The binder covers a patch of bacterial aldoketomutase made of one face of a helix, the edge of a β-sheet beside it, and nearby loops. It meets this surface mainly with its own strands. The structures and binding outcomes described here all come from computation, and none has been measured.

Target sequence: MSMKAKRLLHTRLRISNLEESIKFFTQVLGMNVVRQTKSPRGSVLTFLRIAGSEEEIELCYYPESGKVDVPPDLIHLAFEVDNLEQFGIHSSKLGYPFSDGPTITSSGTKFAFIDGPDGYEIELIERKENDSI

Starting binder, a 94-residue minibinder: GLEPKEAGYNILVEAKKDGEKVPLLIQTLGERDKDGEIEVNFQVVLLNPEPGLYPFKDEEELEEYLKKVLDEKEVEKAMKEVKKSKKELIEELR

Predicted structure:
């Protein structure tokens, strides 16, 4: 009998500015806030997810921990989008232009990156239609 | 049966109360069950100065809350956007 985890529930991101981060994840990426709580030491924890998906992002705002600055190439989160070009126009209007890409692979998959608040890197992927299902 | 489906719309409201900015997020949240029945709920996320999250079962409860925290003209503007997002959300869930 093999033991394994059942699912990834959430990824915690420490953040410097709660309003900025909530605006980014909701306005740029279209996520919804699903719950919010305070820890005993005063952290504000905000959980977001994409409608229909189970995995959550947990934003951890704790002002006593100081400014957050994520170094490049440490971590990124990848999100699927329907149209990368149109997404790039959308995100650029909101102040988040592509930091890398767009890139088109030989299979026709398109991807690009944006830099989220605090330096959290976000990968945006448009898959070819035959890669769905 | 139908496959269950969810959708959500976020309206960023840069409203005011007595001359001070009250930035909040209004979420219109919808679910379609396996029988095709659609349920719509609302949620307000206060962004500053004190973060908070407040659910509402319908537009009437949402509007009554907004009247407590926003100027009247801002409530009217926000509710117009809420009604638009609800229509779009229902169309998406069909």
């Amino acid at each position: 009998m093999s033991m394994k985890a059942k699912r990834l529930l959430h990824t915690r991101l420490r953040i410097s500015n709660l309003e900025e981060s909530i605006k980014f994840f909701t306005q740029v990426l279209g996520m919804n806030v699903v719950r919010q709580t305070k820890s005993p030491r005063g952290s504000v924890l905000t959980f977001l997810r994409i409608a229909g998906s189970e995995e959550e992002i947990e934003l951890c705002y704790y002002p006593e921990s100081g400014k957050v600055d994520v170094p490049p190439d440490l971590i990124h989160l990848a999100f699927e989008v329907d149209n990368l070009e149109q997404f790039g126009i959308h995100s650029s209007k909101l102040g988040y232009p592509f930091s890398d890409g767009p890139t088109i692979t030989s299979s026709g998959t398109k991807f690009a990156f944006i830099d989220g608040p605090d330096g959290y890197e976000i990968e945006l992927i448009e898959r070819k239609e035959n890669d769905s299902i | 049966g139908l496959e269950p489906k969810e959708a959500g719309y976020n309206i960023l409201v840069e409203a005011k109360k007595d001359g001070e900015k009250v930035p909040l997020l209004i979420q219109t949240l919808g679910e379609r069950d396996k029988d095709g029945e659609i349920e719509v709920n609302f949620q307000v996320v206060l962004l500053n100065p004190e973060p908070g999250l407040y659910p509402f079962k319908d537009e009437e409860e949402l509007e009554e809350y907004l009247k407590k925290v926003l100027d009247e003209k801002e409530v009217e503007k926000a509710m117009k956007e809420v009604k638009k997002s609800k229509k779009e959300l229902i169309e998406e869930l069909r």

Substitutions are always on the binder. Each design is made from the running best, initially the starting binder, and compared with it.

The first design is E6Q/A7R, in the first strand. The binder's Glu6 forms a salt bridge with target Arg49, rests against Ala51 and hydrogen-bonds to the backbone of target Gly52, while its Ala7 only grazes Ala51. With the running best as the baseline, the pair sharply lowers predicted affinity. Arg7 packs against target Ala51, but Gln6 keeps only a faint contact there. Trading an acid for a base near target Arg49 is a plausible cause, though the two substitutions are not separated.

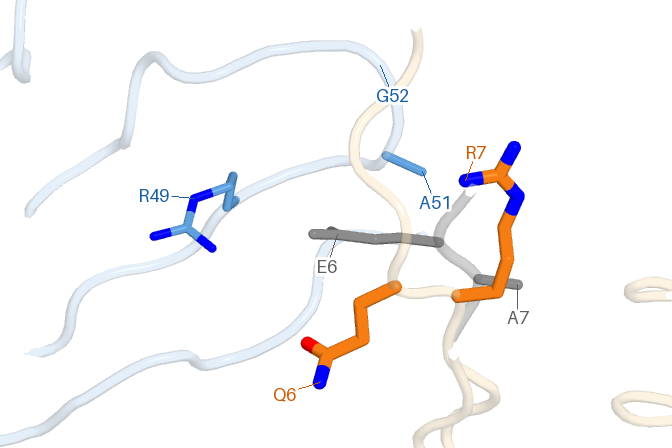
E6Q/A7R by target Arg49, Ala51 and Gly52, with old side chains in gray, new ones in orange and target residues in blue. These views use one predicted model apiece and draw its polar contacts as dashes; a bond that most other predictions lack is treated as absent in the text.

E14F replaces an acid on the same strand that pairs with target Lys23 while lying near the like-charged target Glu19. The modelled effect on binding is strongly detrimental. The complex is not placed with confidence, so no contacts can be assigned to Phe14. Losing the salt bridge probably costs more than relief from the neighboring acid returns.

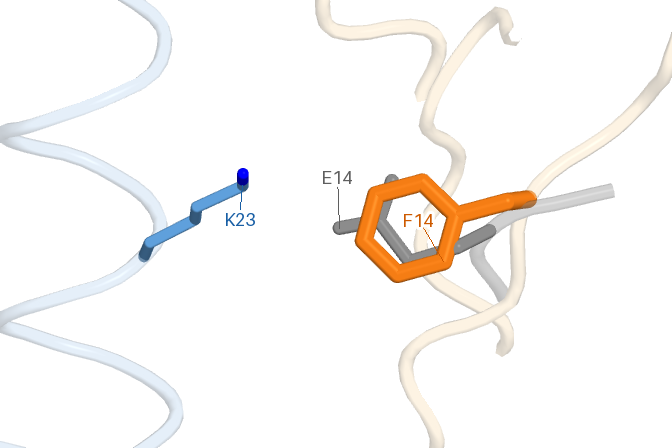
E14F beside target Lys23.

E14I/G52H changes the same partner of target Lys23, along with the binder's Gly52, whose backbone hydrogen-bonds to target Gln36. With these substitutions, the binder likely ranks far below the running best in predicted binding. Ile14 hardly reaches the lysine, while His52 keeps the backbone bond. Binder Gln43, Asn48 and Leu53 also lose contacts with target Val33, Glu19 and Arg35, respectively. The missing salt bridge is again suspect, but the histidine may contribute.

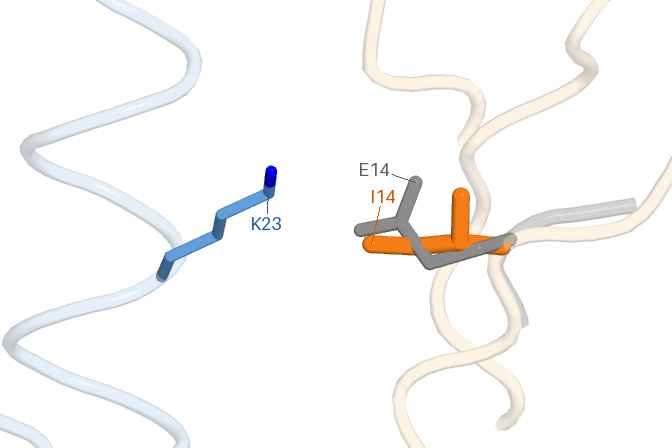
E14I beside target Lys23.

Variant N48K alters a third-strand residue that hydrogen-bonds to target Glu19; computed affinity about matches the running best. Lys48 packs against that glutamate and forms a salt bridge, while binder Pro23 loses contact with it and binder Leu53 leaves target Arg35. The gains and losses may cancel, and the substitution is not kept.

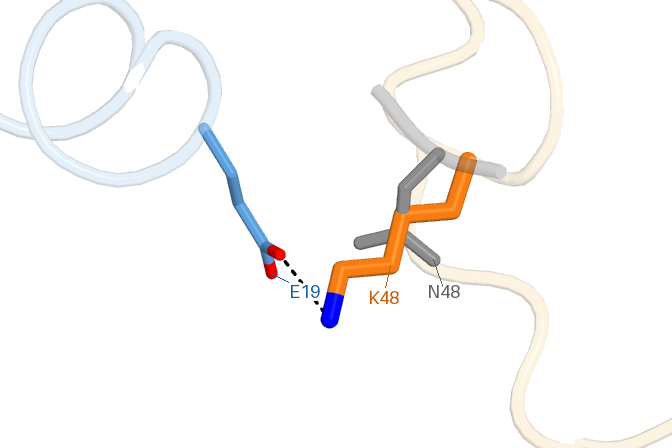
N48K beside target Glu19.

L12R changes a first-strand leucine that lies against target Lys23. Against the running best, it lowers predicted affinity. Arg12 packs on target Gln27 instead, and nearby contacts rearrange, including a new salt bridge from binder Lys21 to target Glu19. Leucine probably suits the hydrocarbon stem of the target's lysine better than another positive side chain does.

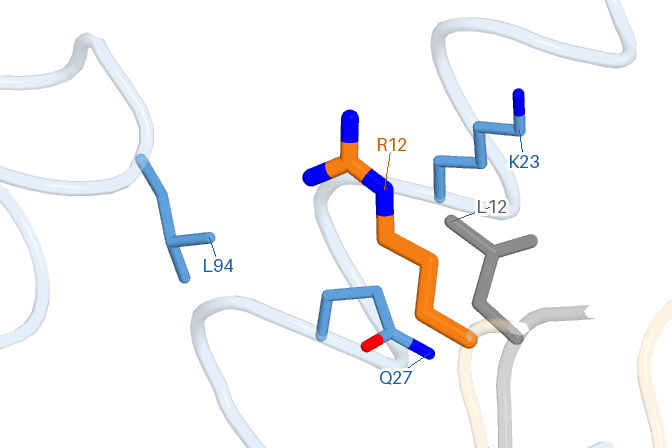
L12R with target Lys23, Gln27 and Leu94.

Q27P acts on the second strand, where the binder's Gln27 rests against target Asn32. Its predicted effect on binding is severely detrimental, and no reliable bound arrangement emerges. Proline lacks a backbone NH and restricts the chain's geometry, so it may distort the strand.

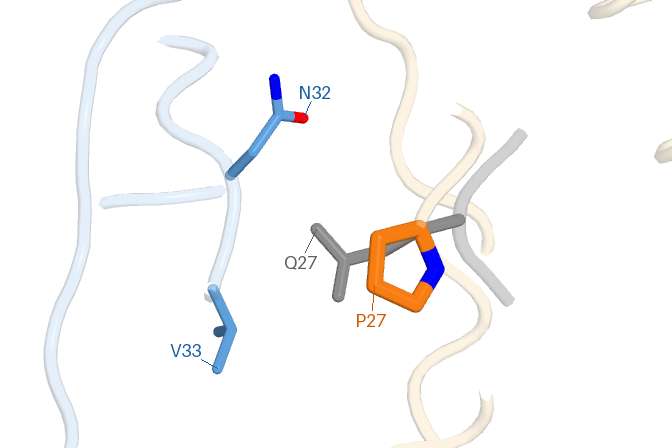
Q27P near target Asn32 and Val33.

Q27E/L29N changes that glutamine and the binder's Leu29, both of which touch target Asn32. With this pair, the binder likely ranks alongside the running best in modelled binding. Glu27 touches target Asn32 and Val33 and hydrogen-bonds to the valine's backbone, and Asn29 bonds to Asn32. Binder Asn10 and Leu12 gain contacts with target Gln27, but binder Glu6 loses its hydrogen bond to the target backbone. This area appears to tolerate polar replacements without rewarding them, and neither is kept.

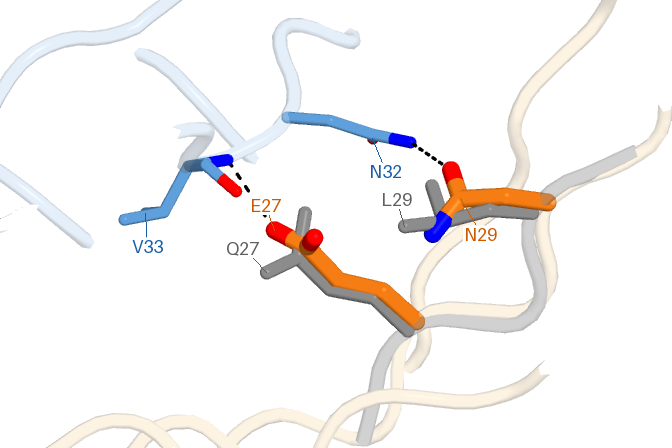
Q27E/L29N with target Asn32 and Val33.

Variant E14P removes the acid that pairs with target Lys23; predicted affinity decreases relative to the running best. Pro14 makes no lasting contact with the target. Phenylalanine, isoleucine and proline differ greatly in shape, yet none can form the salt bridge, which suggests that the charge is what matters.

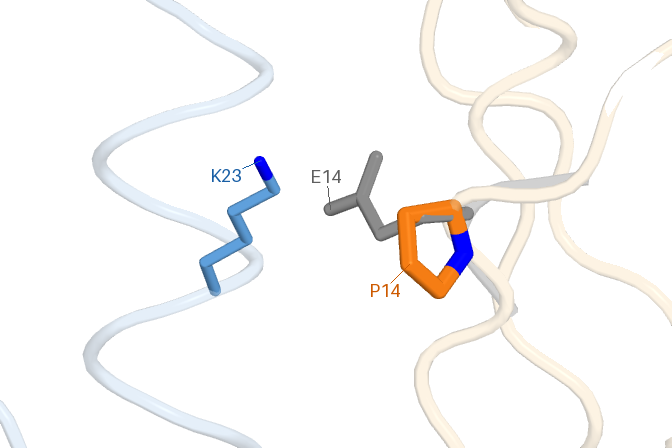
E14P near target Lys23.

Q43D shortens a third-strand side chain that hydrogen-bonds to the backbone of target Val33. Taking the running best as the baseline, it raises computed affinity. Asp43 only brushes the valine, and binder Asn10 loses its hydrogen bond to target Asn32, so the contacts do not explain the gain. Q43D is carried forward in the new running best.

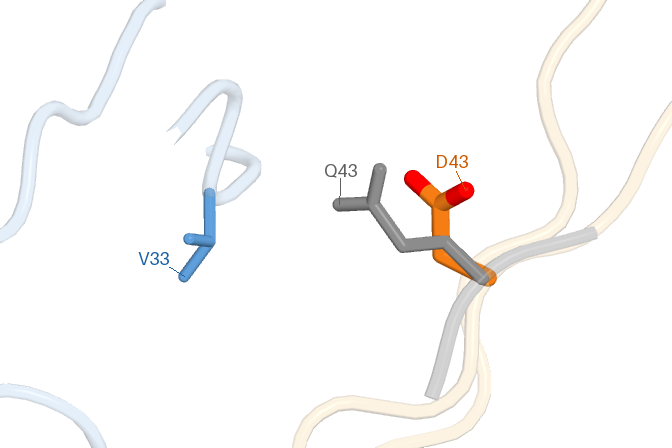
Q43D beside target Val33.

L25I/P55S changes the binder's Leu25, which packs against target Thr26, and Pro55, a fourth-strand residue with no persistent target contact. The predicted effect on binding is favorable. Ile25 stays on the threonine and Ser55 remains out of contact. Binder Asn10 gains a hydrogen bond to the backbone of target Thr26 and binder Leu53 gains packing on target Val33, while binder Pro23 slips from target Glu19. Both a β-branched residue and the removal of a proline could steady the sheet, so neither earns the credit alone. Both are carried forward.

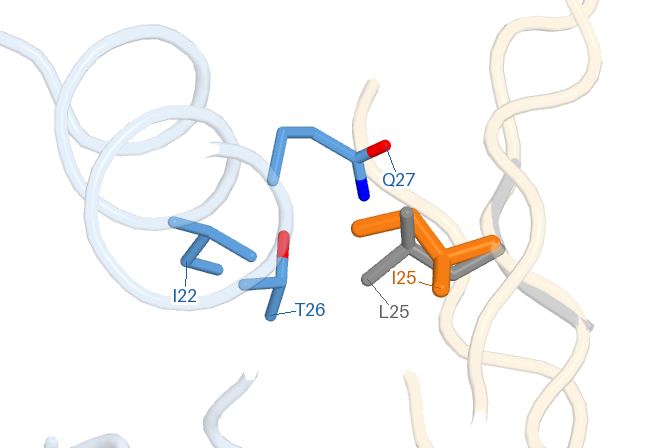
L25I with target Ile22, Thr26 and Gln27.

V45Y enlarges a third-strand residue that sits against target Val33. With it, the binder likely ranks below the running best in predicted binding. Tyr45 reaches target Ile22, Val33, Gln36 and Thr46 and hydrogen-bonds to Gln36. However, the backbone bond from binder Gly52 to that glutamine disappears, as do binder Glu50's salt bridge with target Lys38 and binder Leu53's packing on target Arg35. The ring seems to win its contacts by displacing its neighbors.

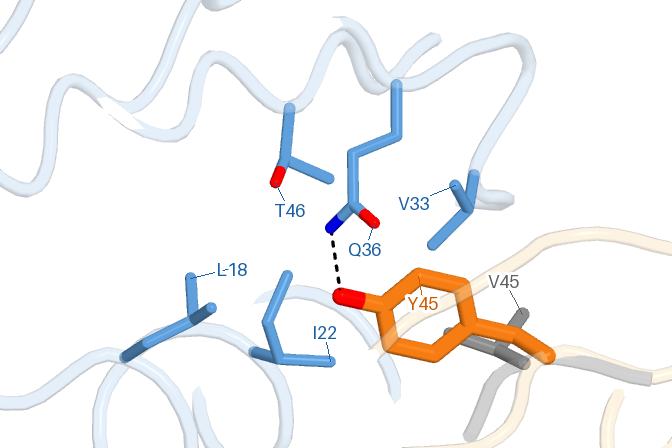
V45Y among target Leu18, Ile22, Val33, Gln36 and Thr46.

Variant D43N/V45L changes two binder residues facing target Val33, the aspartate touching it lightly and the valine packing against it; computed affinity falls far below the running best. Asn43 is still barely in contact, and Leu45 extends to target Ile22. Binder Asn10 exchanges its hydrogen bonds to target Thr26 and Gln27 for one to Asn32. The lost charge, the longer side chain at position 45, or both could be responsible.

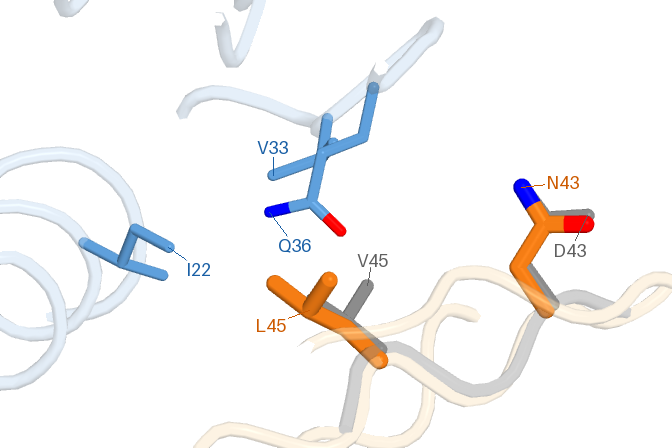
D43N/V45L with target Ile22, Val33 and Gln36.

E60K reverses a charge in the binder's first helix, at a position with no stable target contact. Relative to the running best, it leaves predicted affinity near baseline. Lys60 does not engage the target either, which probably explains the indifference. It is not kept.

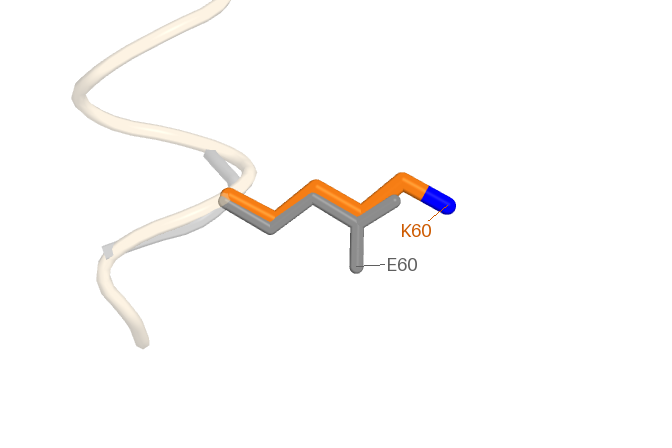
E60K, with no target residue close enough to be drawn.

N48K returns on the updated running best, again replacing the asparagine that hydrogen-bonds to target Glu19. The modelled effect on binding is neutral. Lys48 forms its salt bridge, and binder Pro51 gains contact with target Val44, but binder Glu50 loses its pairing with target Lys38. An exposed ion pair may be worth little more than the hydrogen bond it replaces. Asn48 stays.

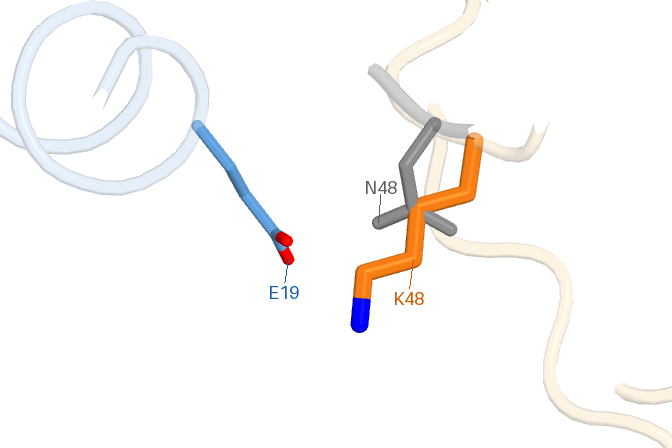
N48K next to target Glu19.

P23V changes a second-strand proline that by now only skims target Glu19. With it, the binder likely ranks above the running best in predicted binding. Val23 packs against the glutamate, although binder Asn48 loses its bond to that residue and binder Glu50 its salt bridge to target Lys38. Valine restores a backbone NH and favors strands, so a more regular sheet and closer packing may both help. P23V is carried forward.

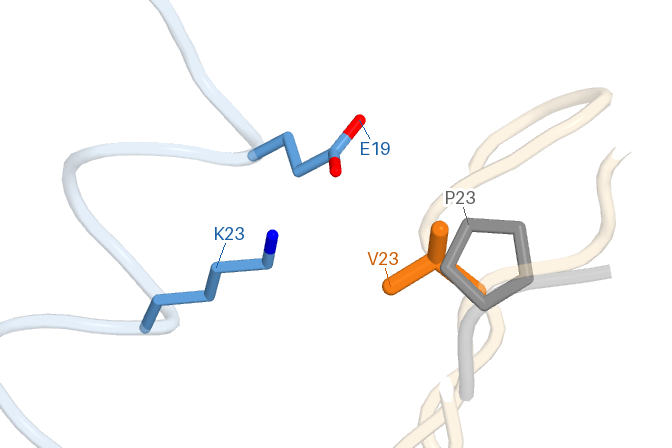
P23V with target Glu19 and Lys23.

Variant L53F replaces a fourth-strand leucine lying across target Val33, Arg35 and Gln36; computed affinity stays about level with the running best. Phe53 covers target Val33, Val34 and Arg35. It seems to exchange one patch of packing for a comparable one, and the leucine is retained.

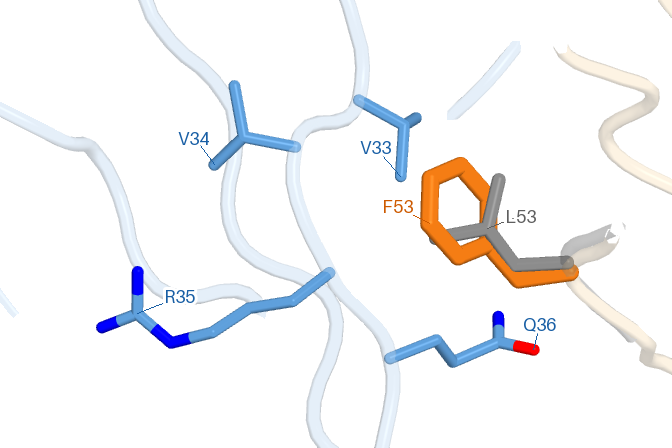
L53F along target Val33, Val34, Arg35 and Gln36.

G8Q/V45F changes the binder's Gly8, in marginal contact with target Asn32 and Ala51, and Val45, which packs on target Val33. With the running best as the baseline, the pair lowers predicted affinity. Gln8 hydrogen-bonds to the backbone of target Gly30, Arg49 and Ala51, and Phe45 reaches target Ile22, Val33 and Gln36. Meanwhile binder Leu29, Leu47 and Pro51 lose their packing on target Asn32, Lys23 and Leu18, respectively. Added bulk may shift the whole sheet. This fits the tyrosine result at position 45, but the role of Gln8 is unresolved.

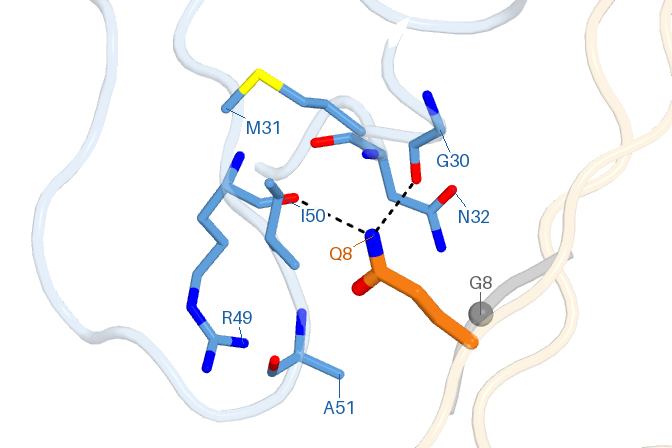
G8Q with target Gly30, Met31, Asn32, Arg49, Ile50 and Ala51.

The best design overall carries P23V/L25I/Q43D/P55S. It is predicted to bind far better than the starting binder, and its interface is modelled with confidence.

Final binder: GLEPKEAGYNILVEAKKDGEKVVLIIQTLGERDKDGEIEVNFDVVLLNPEPGLYSFKDEEELEEYLKKVLDEKEVEKAMKEVKKSKKELIEELR

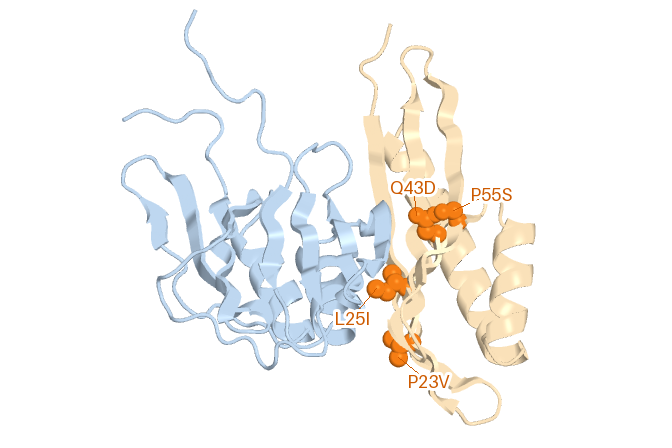
The whole final complex, with the target in pale blue, the binder in pale orange and side chains that differ from the start as orange spheres.

For this target, the predictions favor a sheet with acids at binder positions 6 and 14, pairing with target Arg49 and Lys23, the evidence being firmer at 14. Aspartate is favored over glutamine at 43, although it makes little direct contact. Moderate-sized hydrophobic side chains at binder positions 12, 23, 25 and 47 cover the target helix, while Val45 and Leu53 meet the target strand around Val33. The best design also retains hydrogen bonds to the target from binder Asn10, Gln27 and the backbone of Gly52. Binder positions 48 and 60 accept lysine, 53 accepts phenylalanine, and 27 and 29 accept a polar pair, all without predicted gain.

The predictions weigh against proline at strand positions 14, 23 and 27, arginine at 12, and uncharged replacements at 14. They also favor keeping valine at 45, since every design with a larger residue there ranks lower despite that residue touching more of the target.